# A nanobody against a head decoration protein

The surface we will be looking at belongs to a head decoration protein from a Neisseriales bacterium. The nanobody covered a patch of short strands, the loops beside them and a little helix, where aromatic, polar and charged side chains lay close together. None of these binders was ever made or assayed, so every structure and outcome is a prediction.

Target sequence: MEVKMPNVFKDEYQNYDNLLTEATVKYTTGTETLQKGNKLKRGAVLGYISGTDKVTLVNKGATDTSKSVYCILATDIDATDKDMVVPVYYSGGFNTRNLTFGGNDTYKDHKLSARLVSIFFNSIPRG

Starting nanobody: QVQLVESGGGVVQTGDSLMLSCTVSGHISNIEWMGWFRQTPRKQREFVAAIFPIDGNPIYGNSVKGRFTVSRDNAKNMVYLRMNSLKPEDTAVYFCAVTLVSIYGGYPDFGKTYWGQGTQVTVSS

Structure prediction before any mutation:
């Protein structure tokens, strides 16, 4: 097995024919402009503000496109005083306990829009 | 228990190149990303560049894209920033950063970002 990245952990099972193949969810990354007024932690779920080329904390109560999931913030950032260019994930699988949303939203409010942009919520029970 | 040490800062002229290095040492778990931020007086810390080991994909802030290159040495837990075509606007304290995570259920889980003390880059006219 070729190890692409040192931090990806995968058991080796490739010697058997299966209906389903082993696959990791592909992570893709990039940058976006976080709108002024946001002070957010890694894992904040962001919506795109159509017509502005900016992102903000997603909120199901928004009247614009930012009510739907677009990307996930990869670092803590303080954009209180100005727009900030930030690293984001566009796709991948994410543990829901590490995600934050606007208002009183939960991952259940956003799982559909996330799925439509290749962001998959993984709800892992705490033992 | 994790330490980041930057080096390579200095005073250069417009158009020059400079290479910053960062050594990450201590108890290093899984690395989500390694990268660089910068800060000038009276401004909040600005993203410069990062590399994500999971796919090796470097990403850049808008003002540095095409001029700066981030890279890493996986064996040595080092991250580098090669800065070409430097401008006075690039004058800042440059901070190395790393986010370490646990992996749970095959995905990144709890994480914490660690910061270096910063190295000054000054670009004169």
């Amino acid at each position: 097995m070729e190890v692409k990245m040192p931090n990806v952990f995968k058991d080796e099972y490739q010697n058997y024919d299966n209906l389903l193949t082993e696959a990791t969810v592909k992570y893709t990354t990039g940058t976006e402009t976080l709108q002024k007024g946001n002070k957010l932690k890694r894992g904040a779920v962001l919506g795109y503000i159509s017509g502005t080329d900016k992102v903000t904390l997603v909120n199901k109560g928004a009247t614009d496109t930012s009510k739907s999931v677009y990307c996930i913030l990869a670092t803590d950032i303080d954009a209180t005083d100005k727009d900030m260019v930030v690293p984001v994930y566009y796709s991948g699988g994410f543990n829901t306990r590490n995600l934050t949303f606007g208002g009183n939203d939960t991952y259940k409010d956003h799982k559909l829009s996330a799925r439509l942009v290749s962001i998959f919520f993984n709800s892992i029970p705490r033992g | 228990q994790v330490q980041l040490v930057e080096s390579g800062g200095g005073v250069v002229q417009t158009g020059d190149s400079l290479m910053l290095s960062c050594t990450v040492s201590g108890h290093i778990s899984n690395i989500e990303w390694m990268g660089w931020f910068r800060q000038t007086p009276r401004k909040q810390r600005e993203f410069v560049a990062a590399i994500f080991p999971i796919d090796g994909n470097p990403i850049y802030g808008n003002s540095v894209k095409g001029r700066f290159t981030v890279s890493r040495d996986n064996a040595k837990n080092m991250v580098y920033l090669r800065m070409n075509s430097l401008k006075p606007e690039d004058t800042a304290v440059y901070f190395c950063a790393v986010t370490l995570v646990s992996i749970y259920g095959g995905y990144p889980d709890f994480g914490k970002t660690y910061w270096g003390q910063g190295t000054q880059v000054t670009v004169s006219s």

Numbering runs sequentially along each chain, without an antibody scheme. At the start, the binder's CDR1 met target R42 and Y89, CDR2 lay along target Y27 to T31, and CDR3 reached target N95 and R97. Each candidate was built on the best design so far, the incumbent, and compared with it.

## 1. I28T

I28T was predicted to weaken binding. Neither side chain at this CDR1 position made lasting contact with the target, so the contacts leave the loss unexplained.

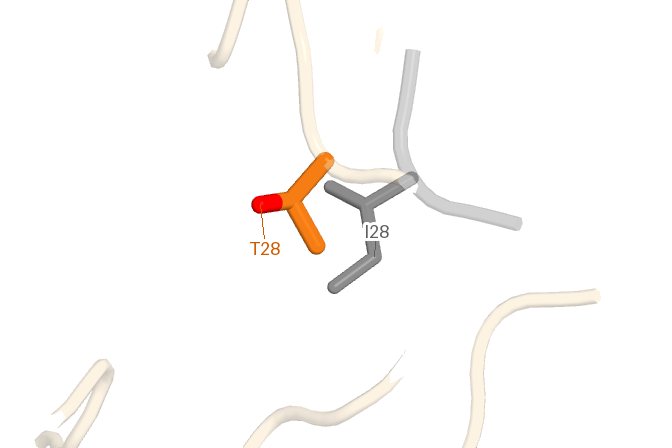
I28T, with the old side chain gray and the new one orange; target residues, blue in other close-ups, are too distant to appear. Each close-up shows one of several predicted models, with close polar atoms joined by dashes; a bond that most other predictions lack is treated as absent in the text.

## 2. I59M+Y104W+F110N

I59M+Y104W+F110N underperformed in silico. In CDR2, methionine kept the isoleucine's contacts and added target T29, while binder position 110 remained marginal. In CDR3, W104 exchanged target R97 for G127, and the backbone at 104 and 108 lost its hydrogen bonds to target N95, a possible cause.

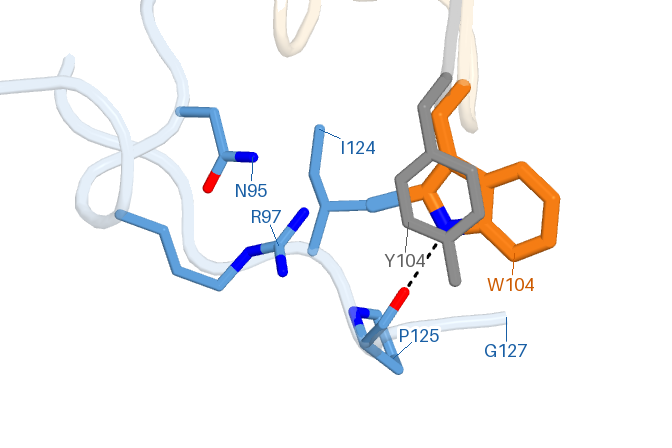
Y104W beside target N95, R97, I124 and P125.

## 3. D55L

With D55L, computed binding went down sharply. The CDR2 aspartate had only grazed target Y27 and T28. Leucine settled against Y27 while the binder's I54 lost its contact there, suggesting that an extra hydrophobic group displaced a useful neighbor.

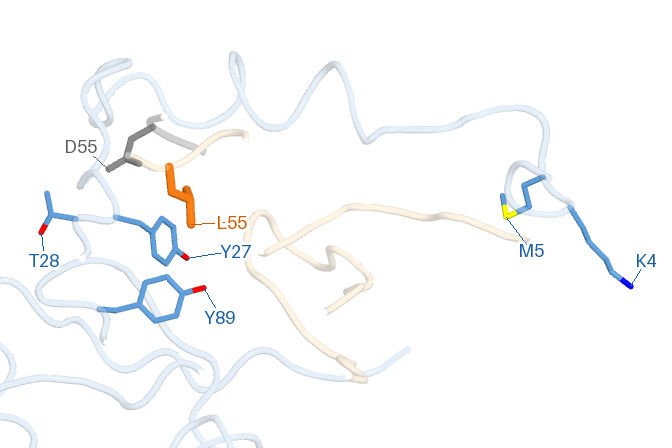
D55L near target M5, Y27 and T28.

## 4. F52Y+I54A+Y104H

F52Y+I54A+Y104H was expected to hurt badly. It altered CDR2 residues resting on target Y27, T29, A74 and Y89, along with the CDR3 tyrosine against target R97 and I124. The candidate could not be placed reliably, and no single mutation can be blamed.

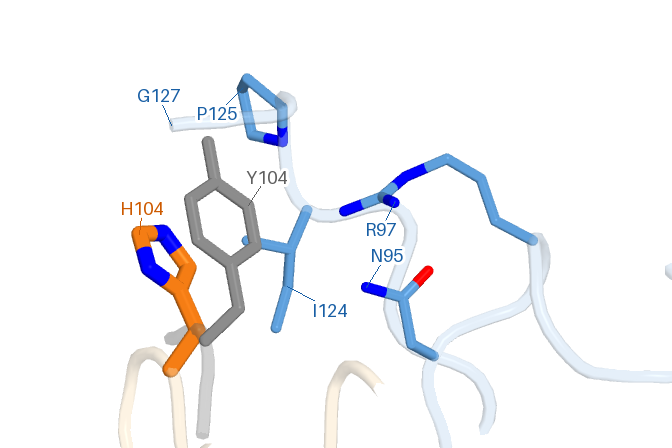
Y104H with target N95, R97 and I124.

## 5. E32L

E32L was predicted to be very harmful. The CDR1 glutamate had formed a salt bridge with target R42 and a hydrogen bond with target Y89. Leucine can make neither, and no trustworthy complex emerged, so these polar links probably anchored the binder.

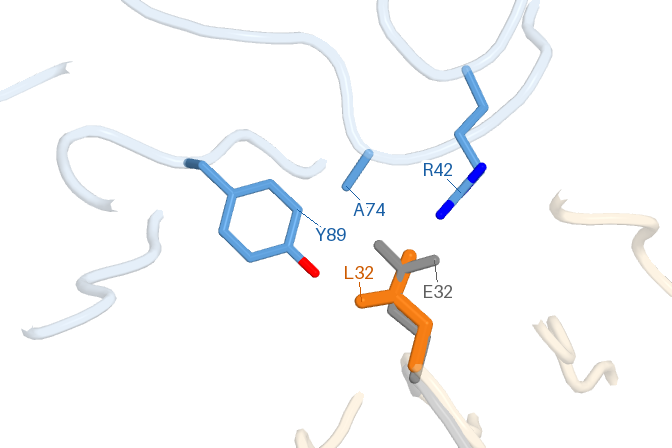
E32L laid onto the earlier pose, with target R42, A74 and Y89.

## 6. E32D+Y104S+T113E

E32D+Y104S+T113E outperformed the starting design in silico and became the incumbent. In a shifted pose, the shorter acid at 32 still held target R42 and Y89. S104 hydrogen-bonded to target R97, which the tyrosine had leaned against.

In CDR3, E113 reached target T75 and the D76 backbone with hydrogen bonds, where threonine had made no lasting contact. That reach may have outweighed the nearby negative charge of D76, though the mutations were not separated.

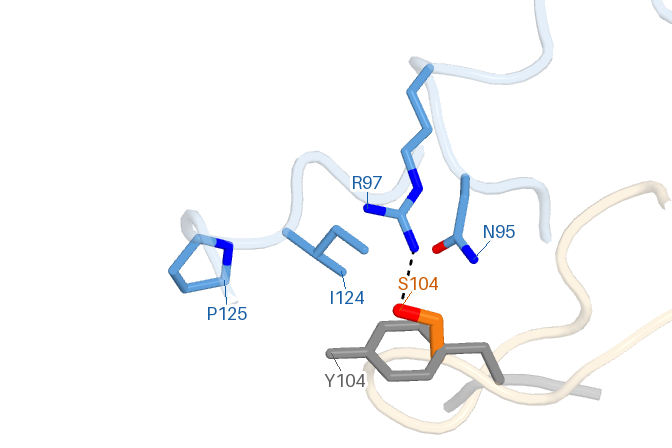
Y104S beside target N95, R97, I124 and P125.

## 7. P108S

P108S was predicted to strengthen binding and was carried forward. The CDR3 proline had made a backbone hydrogen bond to target N95. With serine, the pose shifted, and the loop paired backbone to backbone with target G93 and N95 while also engaging Y27. Proline lacks an amide hydrogen and restricts the chain, so replacing it probably let the loop join this strand's edge.

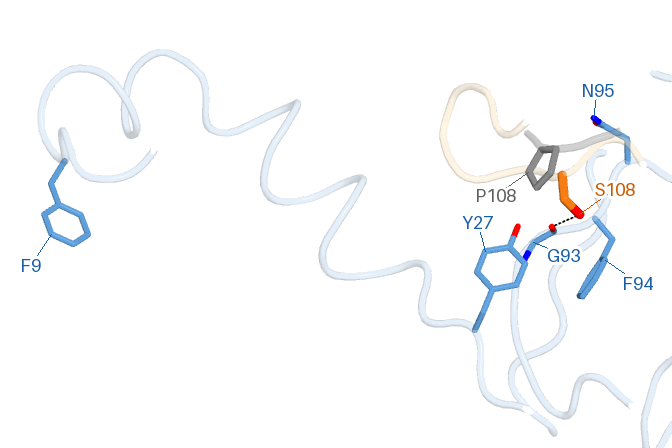
P108S with target Y27, G93, F94 and N95.

## 8. D32F+Y107I+F110W

Computed binding fell steeply with D32F+Y107I+F110W. In the incumbent, binder Y107 lay across target G93, F94 and F120 to N122, while binder F110 now nestled among target R42, G43, Y89, F94 and N98. No dependable pose remained, and losing the acid at 32 might alone account for that.

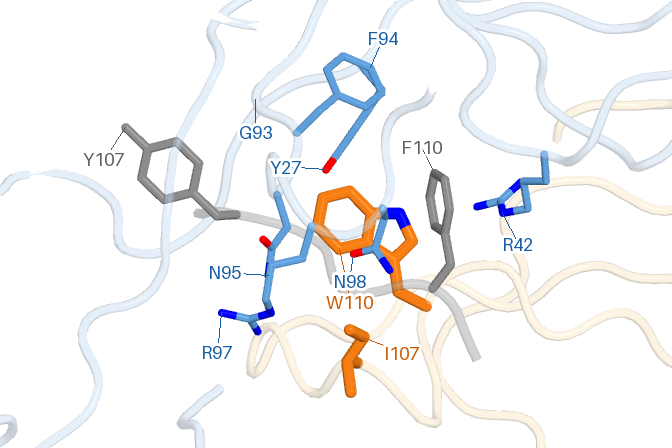
F110W and Y107I near target R42, G93, F94 and N98.

## 9. D55N+T99A+I103L

With D55N+T99A+I103L, computed binding went up, giving a new incumbent. Like the aspartate, N55 hydrogen-bonded to target T29, but its backbone partner changed from T29 to Y27. In CDR3, A99 eased away from target R42, and position 103 moved from target Y27 to M5, a suitably nonpolar partner for leucine. The credit belongs to the set.

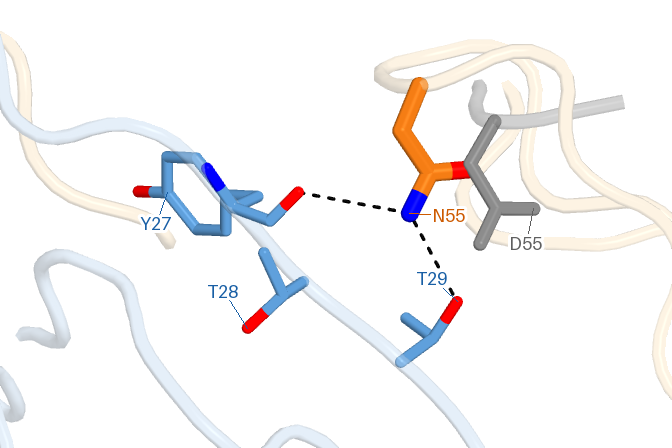
D55N beside target Y27, T28 and T29.

## 10. P53D+D109Y+F110W

P53D+D109Y+F110W was expected to hurt. CDR2 position 53 stayed out of contact, and Y109 gave up the salt bridge to target R97 while reaching R126. W110 still occupied the pocket and touched target L99, but lost its backbone hydrogen bond to target N98. The larger rings may have disturbed the loop's alignment.

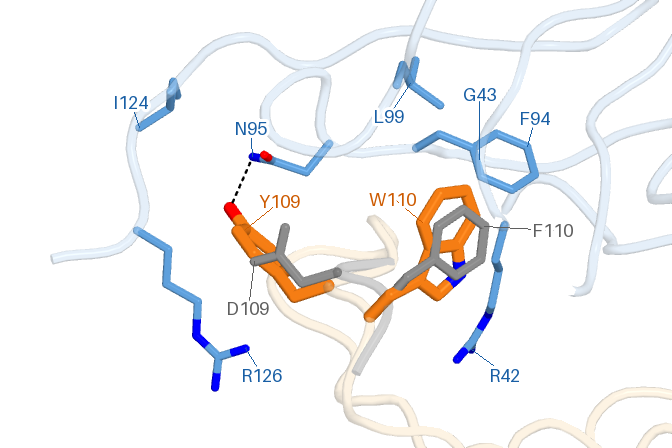
F110W and D109Y with target R42, F94, N95, L99 and R126.

## 11. D32F+F110H+E113W

D32F+F110H+E113W was predicted to weaken binding greatly. It removed the acids facing target R42 and T75 and put a more polar ring at the pocket by target F94. With no credible placement, the new contacts could not be read.

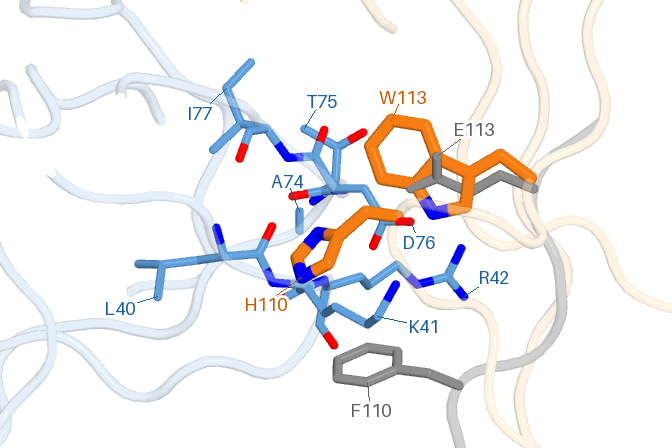
F110H and E113W laid onto the earlier pose, near target R42, T75 and D76.

## 12. I31L+D32N+F52L

I31L+D32N+F52L underperformed severely in silico, and its pose was uncertain. CDR1's I31 had held no steady contact, whereas F52 had covered target T29, A74, P87 and Y89. Asparagine at 32 keeps aspartate's shape without its charge, which fits a need for the salt bridge, although losing the ring at 52 could also have contributed.

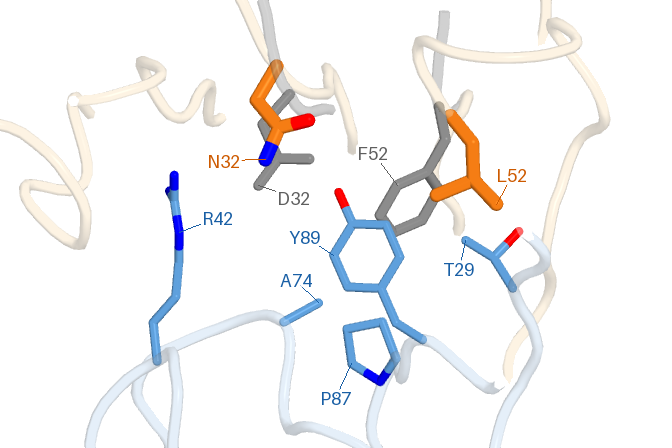
F52L and D32N laid onto the earlier pose, with target T29, R42, P87 and Y89.

## 13. I31Q+F52Y+G111L

I31Q+F52Y+G111L was predicted to be highly harmful, and no convincing complex formed. The added hydroxyl at 52 may have crowded the target surface, or leucine may have strained CDR3 where glycine had just brushed target R42. Nor can the CDR1 mutation be excluded.

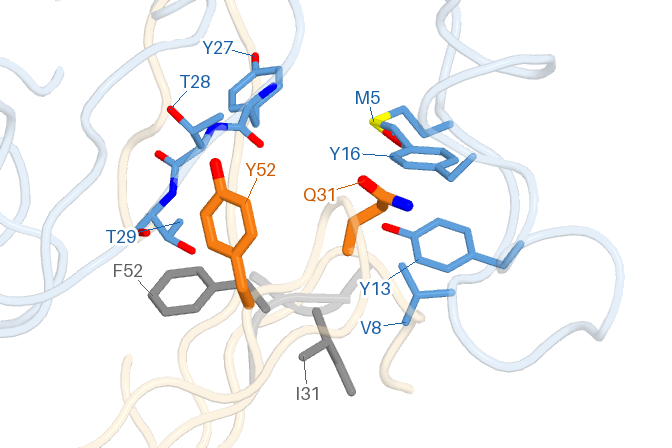
F52Y and I31Q laid onto the earlier pose, near target M5, Y27 and T29.

## 14. I31W+D109T+F110H

For I31W+D109T+F110H, computed binding went far down. Position 31 remained out of contact, but the pose moved, T109 left target N95 and R97, and H110 abandoned the pocket. Histidine was plausibly too polar to replace phenylalanine there.

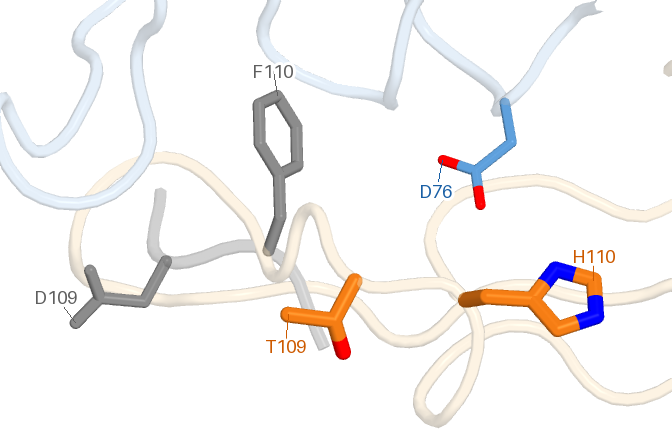
F110H and D109T, with the old binder laid onto the new pose, beside target D76.

## 15. N55R+I59V+F110V

N55R+I59V+F110V underperformed the incumbent in silico. In a shifted pose, R55 lost the hydrogen bonds to target Y27 and T29, and V59 exchanged target P87 for T29. V110 no longer reached target G43, I72 or Y89, suggesting that valine underfilled the pocket.

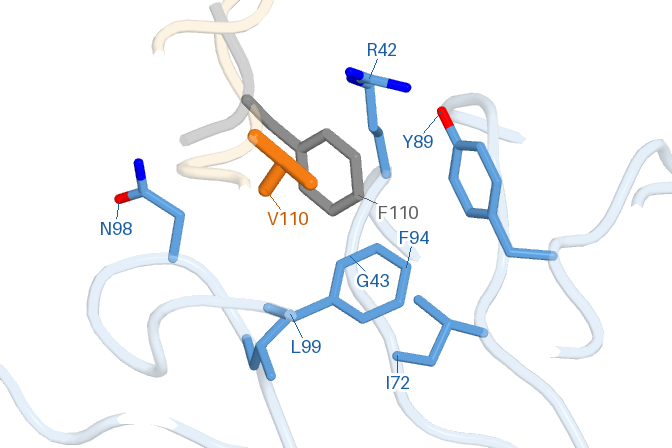
F110V among target R42, G43, I72, Y89, F94 and N98.

## 16. D109Q

D109Q was predicted to be harmless but no real help, so the incumbent stayed. Glutamine rested against target N95 and R97 without the aspartate's hydrogen bond or salt bridge. Unlike the charge at binder position 32, this one appeared dispensable.

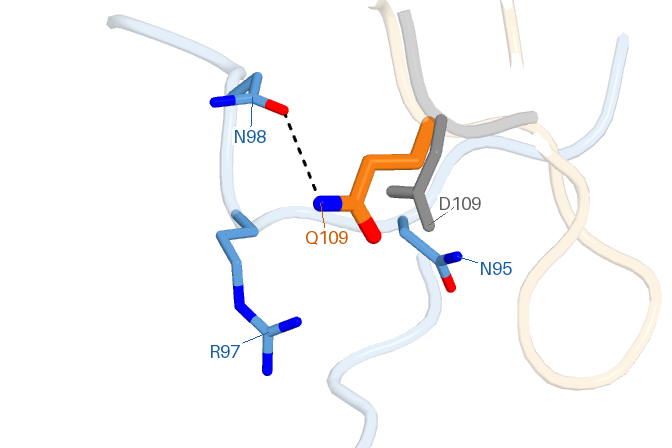
D109Q beside target N95, R97 and N98.

## 17. F52N

F52N was predicted to weaken binding. The pose shifted, and asparagine only skimmed target Y27, T29 and Y89, leaving A74 and P87 behind. A small polar side chain presumably could not replace the ring's broad nonpolar contact.

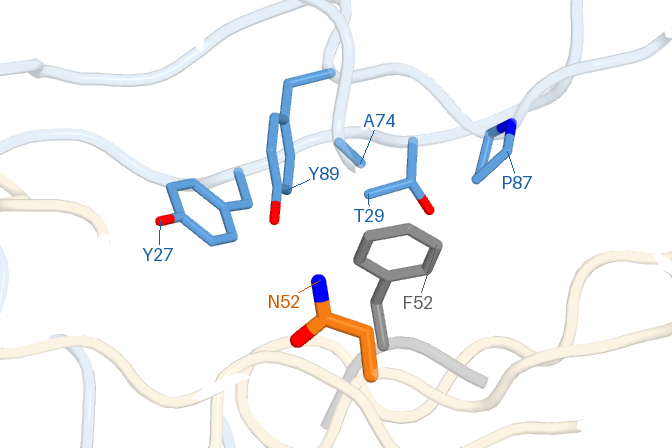
F52N with target Y27, T29, A74, P87 and Y89.

## The final design and what the predictions favored

Candidate 9 was the overall best, carrying E32D+D55N+T99A+I103L+Y104S+P108S+T113E. It far outperformed the start in silico, with a confidently modelled interface.

Final sequence: QVQLVESGGGVVQTGDSLMLSCTVSGHISNIDWMGWFRQTPRKQREFVAAIFPINGNPIYGNSVKGRFTVSRDNAKNMVYLRMNSLKPEDTAVYFCAVALVSLSGGYSDFGKEYWGQGTQVTVSS

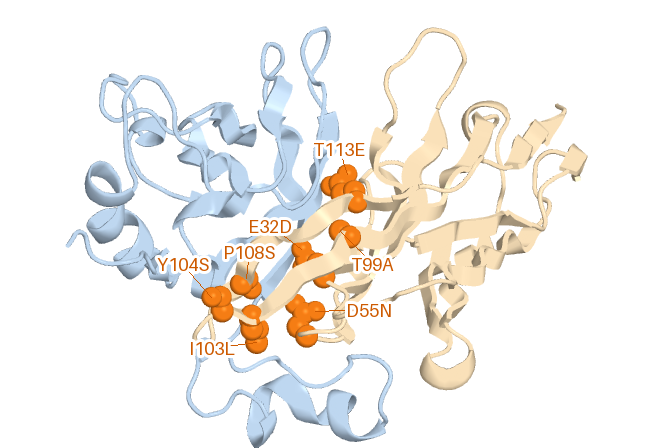
The final complex, with the target pale blue, the binder pale orange and the side chains changed from the start as orange spheres.

So what did this target want? The predictions favored an acid at binder position 32, facing target R42 and Y89, and phenylalanine at 52, over target A74 and P87. They favored serine over proline at 108, where the CDR3 backbone paired with target G93 and N95.

On evidence from combined mutations only, they also favored phenylalanine at 110, in the pocket lined by target I72, Y89 and F94, small hydrogen-bonding residues at 55 and 104, and glutamate at 113, reaching target T75. Binder position 109 tolerated a neutral amide.

The predictions argued against removing the acid at 32, putting leucine at 55, or replacing either phenylalanine. Every candidate that changed binder F52 or F110, whether to something larger, smaller or more polar, was expected to bind less well.